# Editing a nanobody against the quinol monooxygenase YgiN

The starting design was a 115-residue nanobody modelled against the quinol monooxygenase YgiN from Rubritalea, with its three binding loops spread over a helical surface and a neighbouring strand.

Target sequence: MHVVATIIAKPESIDLVESELKKFIAPTLKEEGCIAYDLHRDNNNPATFVFYEEWSSKDLLDKHLQSPHLTAGLAAMDGHLESVVVLELTKY

Starting nanobody: QLQLVESGGGLVQAGGSMRLSCAASRNIINHWPGWHRQAPGKQRELVAKILADHTKYADSVKGRFTISRDNTKNTVYLQMNSLKVEDTAVYYCAAIDFRNFRDYWGQGTQVTVSS

Here is the predicted structure of the unmutated complex.
């Protein structure tokens, strides 16, 4: 299954959010069921970050969302985000 | 959708203790649950929140209040010790879905601390 996650940082927190999101990459790639986990920034909006993800199952994606590295990053970013939108996608 | 129901509020003397409970209608593993309060004539304020083992507290309650959760019961707790009259408020359980920032709120429970 494919996932697109859009994270928008508050303007004053762009560097903090970028740093925290980068920390997700290495441990997530080691997780069971992680096929792809690619972080991007919108070239026209430096506060907008996008993950392109692929997971082997919904259950393993749900396990990822409870992982220590993800929860630690979410706690560190508390109060620093404008929005988060996670799309779980079915390919046509 | 997610429903949150508070219990455990009531009247307590200053210096006393009280435990609030918040029962969620389904698991909240993808949520950041917490407690907020609103005193008469004041804006609602964060009291405590918990994500896994990461906790945050308002300065006014640090050392006196403890938030915890039991994921097997889909329940969040607020242990309130050394209560003060200024802790008098309606206490709300809340949970934020960290996948879409959608808020879920309980109806609130009154805590009254008498001198």
């Amino acid at each position: 299954m494919h996932v697109v996650a859009t994270i928008i940082a508050k303007p004053e927190s762009i560097d903090l959010v970028e740093s925290e999101l980068k920390k997700f990459i290495a441990p997530t790639l080691k997780e069971e069921g992680c096929i792809a986990y690619d972080l991007h920034r919108d070239n026209n909006n430096p506060a907008t970050f996008v993950f392109y993800e692929e997971w082997s199952s919904k259950d393993l994606l749900d396990k990822h969302l409870q992982s220590p590295h993800l929860t630690a990053g979410l706690a560190a970013m508390d109060g620093h985000l404008e929005s988060v939108v996670v799309l779980e996608l079915t390919k046509y | 959708q997610l429903q949150l129901v508070e219990s455990g509020g009531g009247l307590v003397q200053a210096g006393g203790s009280m435990r609030l409970s918040c029962a969620a209608s389904r698991n909240i593993i993808n949520h950041w649950p917490g407690w907020h309060r609103q005193a008469p004539g004041k804006q609602r304020e964060l009291v405590a929140k918990i994500l896994a083992d990461h906790t945050k507290y308002a300065d006014s309650v640090k050392g006196r209040f403890t938030i915890s959760r039991d994921n097997t019961k889909n329940t969040v707790y607020l242990q309130m010790n050394s209560l003060k009259v200024e802790d008098t408020a309606v206490y709300y359980c809340a949970a934020i879905d960290f996948r879409n920032f959608r808020d879920y709120w309980g109806q609130g429970t009154q805590v009254t601390v008498s001198s």

Residues are numbered sequentially along each chain, not by an antibody scheme. CDR1 and CDR2 lay against the target from Q66 to D78, while CDR3 reached target L65, L74 and the stretch from L81 to V86. All structures and binding changes here were computed from predicted interfaces, not measured. Each variant was made from the best design so far, called the parent.

## 1. I29G

In CDR1, I29 rested against target Q66. With glycine there, the binder was predicted to perform like the parent, which was retained. G29 only grazed Q66, but binder N30 gained hydrogen bonds to target D62 and Q66, while CDR3 lost some of its hold on the strand. These changes may have cancelled out.

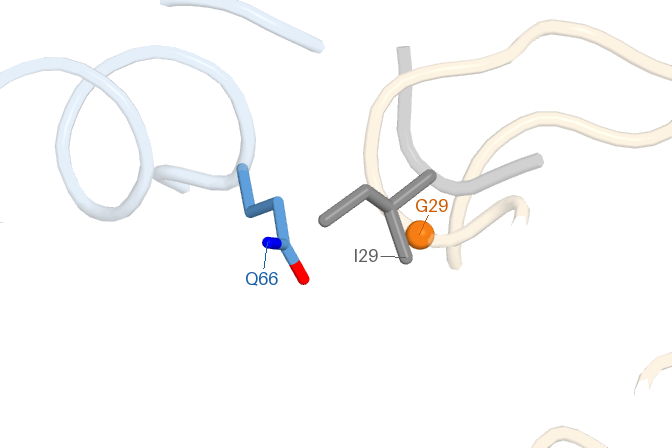
I29G beside target Q66, with the old side chain gray, the new one orange and target residues blue, as in every close-up. Dashes in these pictures mark polar contacts in a single prediction; some don't hold up in repeat predictions, and the text doesn't count them.

## 2. K56Y

K56 in CDR2 formed a salt bridge with D78, in a target loop. The predicted binding call for K56Y was a loss. The variant could not be placed reliably, but tyrosine has no positive charge to offer the aspartate, a likely cost.

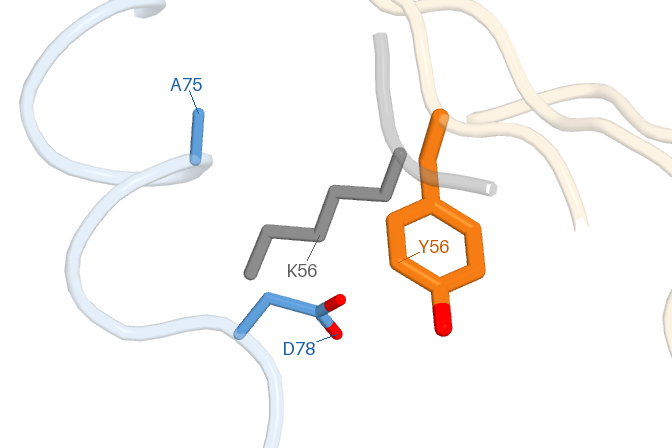
K56Y with target A75 and D78.

## 3. L51T, F98D and F101Y

L51 in CDR2 touched target T71 and L74. In CDR3, F98 touched target L65 and L74, and F101 lay along target L81 to V84. Predicted binding deteriorated sharply with these edits, and no dependable pose emerged. More polar groups probably suited this hydrophobic surface poorly, though no single edit can be blamed.

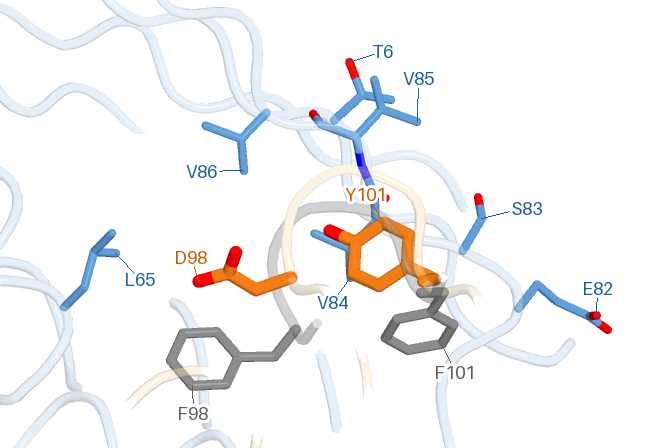
F101Y and F98D overlaid on the parent's pose, near target L65 and E82 to V86.

## 4. I29Y, H54V and K56H

Binder I29 met target Q66, H54 in CDR2 covered target T71, A72 and A75, and binder K56 paired with target D78. The variant's modelled interaction lost much of the parent's strength. Its geometry was uncertain, but removing the lysine's charge may have contributed again.

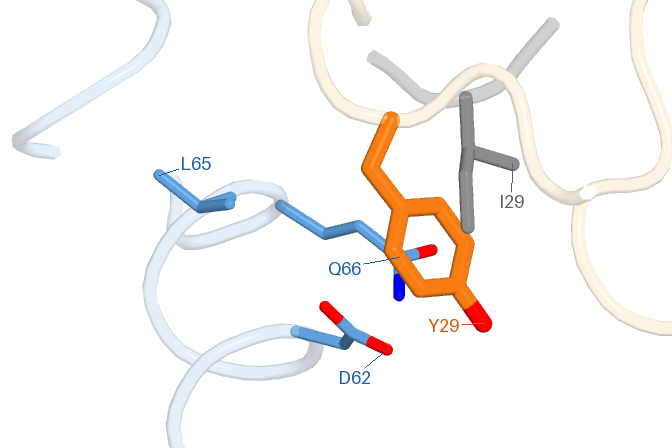
I29Y with target D62, L65 and Q66.

## 5. N30F, W32R and F101W

In CDR1, N30 only brushed target D62 and L65, while W32 lay on target L74, A75 and D78. Binder F101 ran along target L81 to V84. The computed verdict was improved binding, and this variant became the parent.

F30 now packed against target D62, L65 and Q66, and R32 made a salt bridge with target D78. W101 kept the old packing, hydrogen-bonded to the backbone of target E82 and paired its own backbone with that of target V84. Tryptophan's ring NH offers a donor that phenylalanine lacks, a plausible benefit, although the gain belonged to the edits as a set.

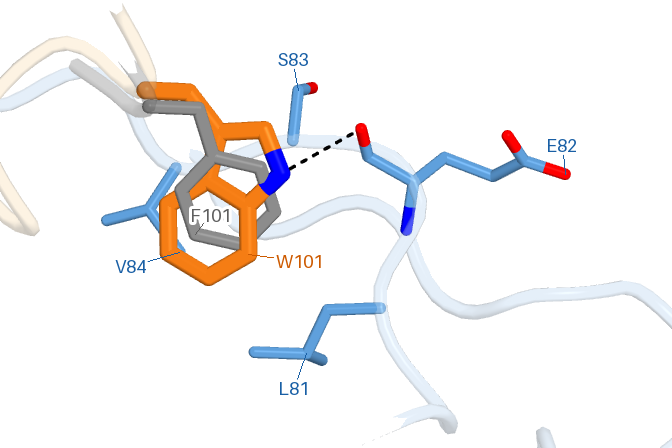
F101W with target L81, E82, S83 and V84.

## 6. R32H, K49Q and F98M

R32 and the CDR2 residue K49 both formed salt bridges with target D78, and binder F98 touched target L74. Together these edits were expected to lower affinity greatly. No trustworthy pose resulted, so lost charge, a shorter side chain at 32 and the missing ring at 98 all remained possible causes.

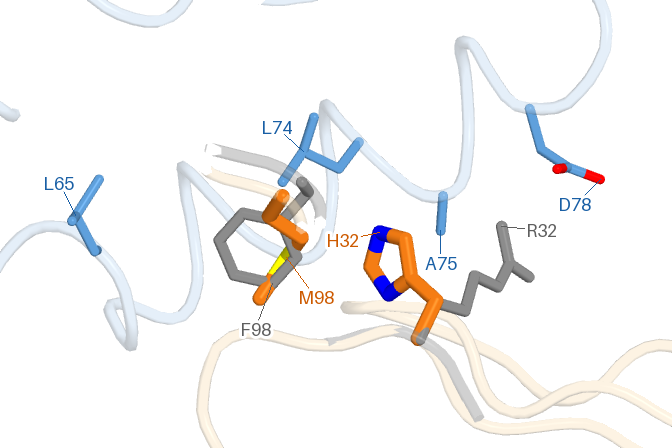
F98M and R32H overlaid on the parent's pose, with target L65, L74, A75 and D78.

## 7. F30N, F98I and W101F

Binder F30 covered target D62, L65 and Q66, F98 met target L74, and W101 gripped the target strand. The edited binder was predicted to underperform the parent by a wide margin and had no well-defined placement. Undoing two edits from variant 5 may have hurt, but their effect was inseparable from that of F98I.

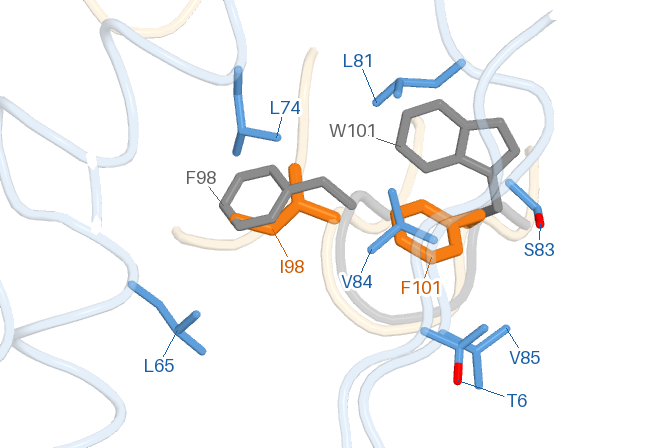
W101F and F98I overlaid on the parent's pose, near target L65, L74, L81 and S83 to V85.

## 8. R99W

R99 in CDR3 touched target L65 and V86, made a backbone hydrogen bond with V86, and sat near the like charge of target K58. The computed call for R99W was a large loss, without a reliable pose. Any relief of repulsion was apparently outweighed, perhaps because a rigid ring fitted poorly where a flexible chain had lain.

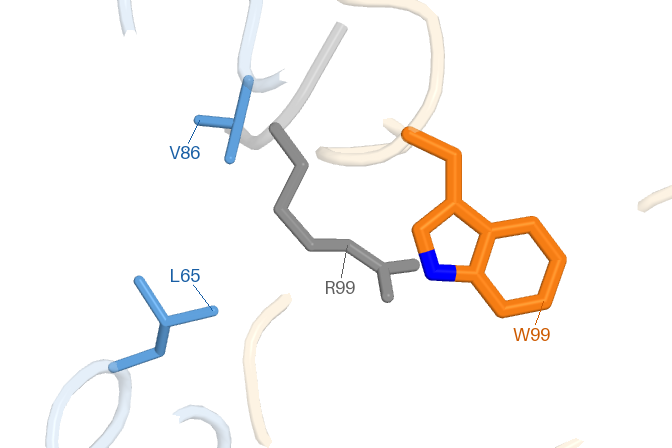
R99W overlaid on the parent's pose, with target L65 and V86.

## 9. N100K

N100 in CDR3 made only glancing contact with target V84 and V85. With lysine there, predicted binding deteriorated severely, and the pose became uncertain. The sparse contacts do not explain this, though asparagine may have supported the loop's shape.

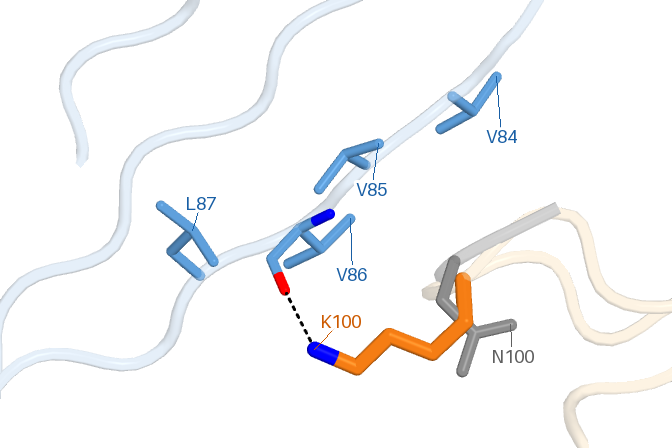
N100K with target V84, V85, V86 and L87.

## 10. K49N

Binder K49 formed a salt bridge with target D78, as did binder R32 and K56. The modelled interaction of the K49N variant gained strength, and it became the parent. N49 hydrogen-bonded to D78, while binder R99 lost its packing against target V86. A neutral amide may have eased the crowding of positive charges while still engaging the aspartate.

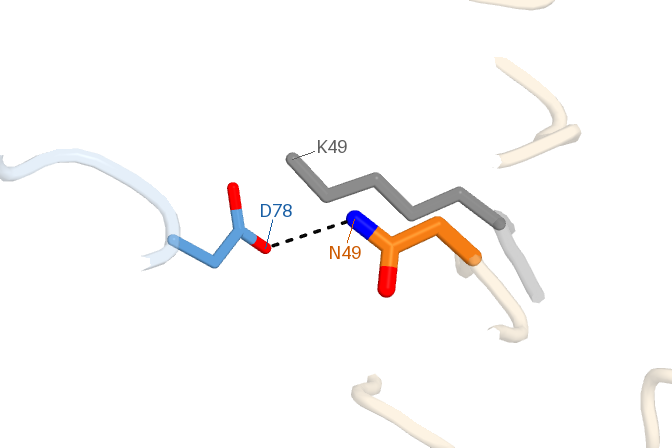
K49N with target D78.

## 11. R32S

Binder R32 lay against target D78 and paired with its charge. The predicted verdict on R32S was greatly reduced binding. No convincing pose was found, and serine was probably too small to fill the space that arginine had left.

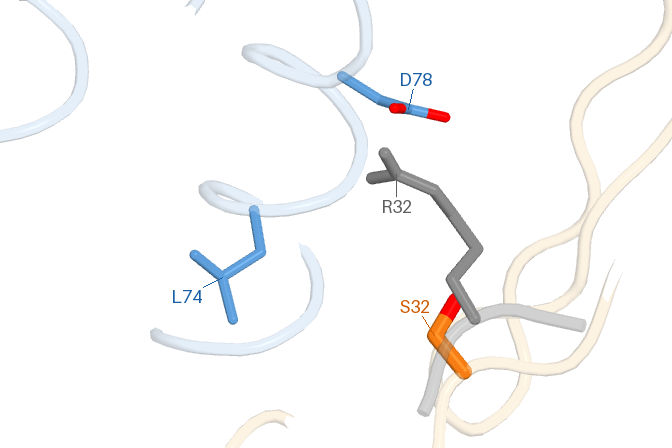
R32S with target L74 and D78.

## 12. K56N

Binder K56 still held its salt bridge to target D78. K56N was expected to lower affinity steeply, and its contacts could not be established. Taken with K56Y, this suggested that position 56 needed lysine's charge and reach, even though the same substitution had helped at 49.

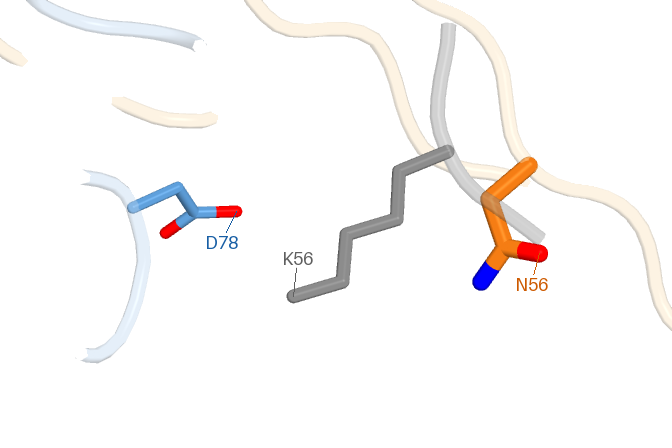
K56N with target D78.

## 13. R99F

Binder R99 leaned on target L65 and kept its backbone bond to target V86. With phenylalanine there, the binder was predicted to fall far short of the parent. As with tryptophan, no clear pose emerged, which suggested that aromatic rings fitted this part of CDR3 badly.

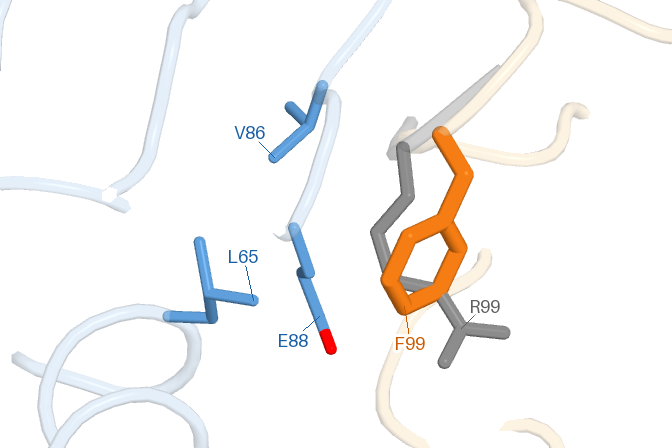
R99F overlaid on the parent's pose, with target L65, V86 and E88.

## 14. R32W

Binder R32 contacted target D78 through packing and a salt bridge, and this edit restored the starting residue. The predicted call was a gain, making this variant the parent. W32 spread across target L74, A75 and D78. Since serine had done poorly, the likely preference was for a large side chain, with broad hydrophobic coverage worth more than charge. The gain in variant 5 therefore probably came from N30F, F101W or both.

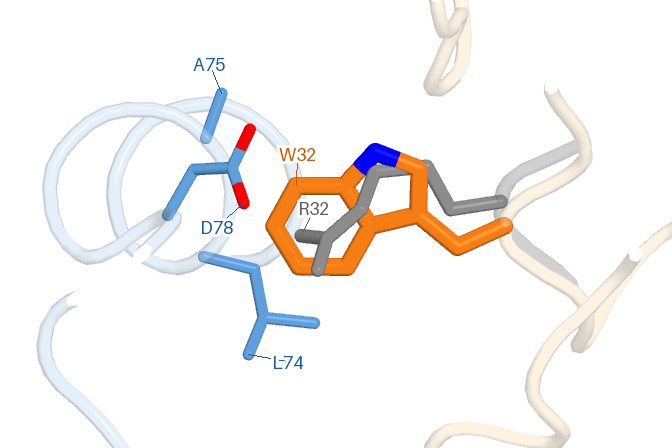
R32W with target L74, A75 and D78.

## 15. N49K, A52G and R99M

Binder N49 hydrogen-bonded to target D78, A52 in CDR2 touched target T71, and R99 engaged target L65 and V86. Computed binding deteriorated greatly. K49 regained its salt bridge, G52 made no lasting contact, and M99 kept the backbone bond while packing against target V86 and E88. Binder H54 picked up target T71, but F30 left target Q66 and W101 lost its backbone pairing with target V84. These scattered changes suggested a shifted fit, not traceable to one edit.

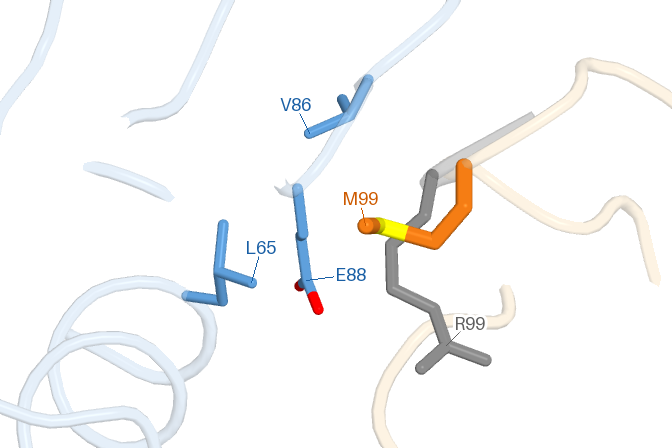
R99M with target L65, V86 and E88.

## 16. H54V

Binder H54 sat over the helical target residues A72 and A75. The H54V variant kept roughly the parent's predicted strength and was not carried forward. Valine retained only the contact with A75, so the histidine ring seemed to add little.

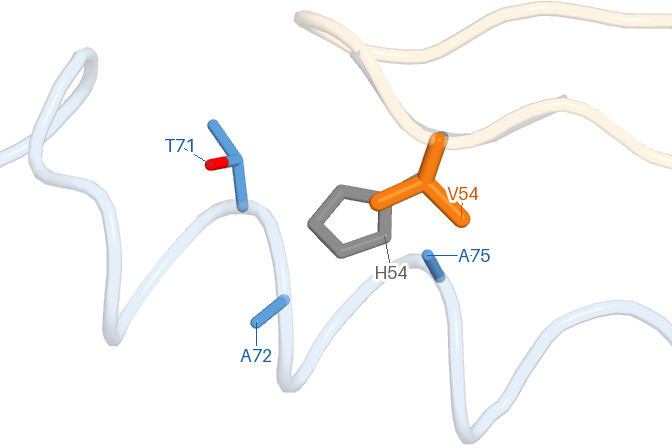
H54V with target T71, A72 and A75.

## 17. W101L

Binder W101 covered target L81 to V84 and hydrogen-bonded to the backbone at E82 and V84. The modelled verdict on W101L was reduced binding. Leucine still touched target L81, S83 and V84, but those hydrogen bonds disappeared, as did the one from binder R99 to target V86. Although binder F98 gained contact with target L65, hydrophobic packing apparently could not replace bonding along the strand.

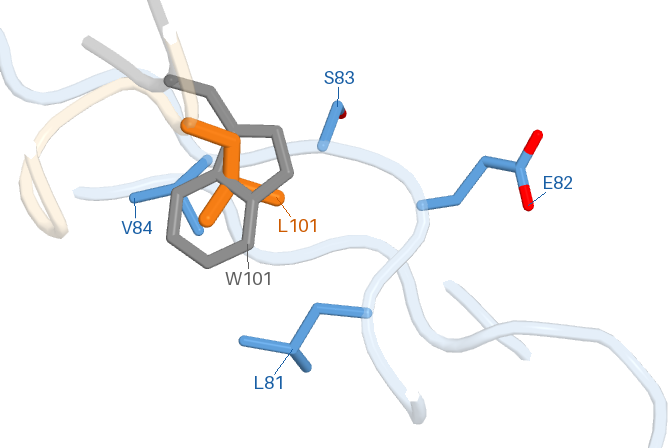
W101L with target L81, E82, S83 and V84.

## 18. F98L

Binder F98 rested on target L74. F98L was expected to leave affinity about intact, and the parent was retained. L98 only skimmed target L65 and L74. Elsewhere, binder H54, K56 and W101 gained contacts with target T71, the D78 backbone and L74, respectively, while binder F30, R99 and W101 lost contacts with target L65, the V86 backbone and L81. The interface seemed to resettle around the smaller hydrophobic group.

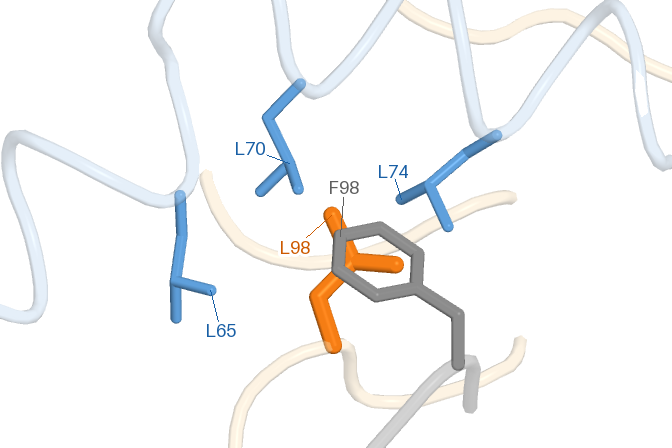
F98L with target L65, L70 and L74.

## The best design and what the target wants

Variant 14 was the best overall. It differed from the start by N30F, K49N and F101W, and was predicted to bind far better, with a confidently modelled interface.

Final nanobody: QLQLVESGGGLVQAGGSMRLSCAASRNIIFHWPGWHRQAPGKQRELVANILADHTKYADSVKGRFTISRDNTKNTVYLQMNSLKVEDTAVYYCAAIDFRNWRDYWGQGTQVTVSS

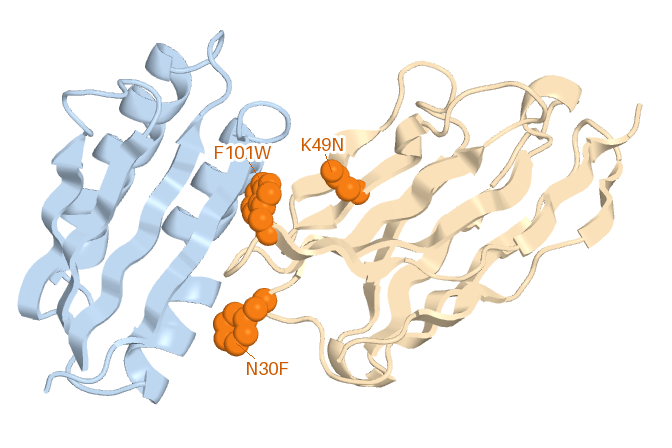
The final complex, with the target pale blue, the binder pale orange and side chains that differ from the start as orange spheres.

On the target's helices, the predictions favor broad hydrophobic coverage, most clearly from binder W32 over target L74 and A75. Binder F30, L51 and A52 extended that coverage, though none was tested alone. Around target D78, they favor lysine at binder position 56 and neutral asparagine at 49, whose advantage was isolated only alongside R32. Along the target strand, they favor tryptophan at binder position 101 for both packing and hydrogen bonding, with R99 and N100 preserved.

Binder positions 29, 54 and 98 had some latitude, tolerating glycine, valine and leucine, respectively. The predictions argue against a small residue at 32, losing the charge at 56, aromatic rings at 99, lysine at 100 and leucine at 101, and against making 51, 98 and 101 more polar together.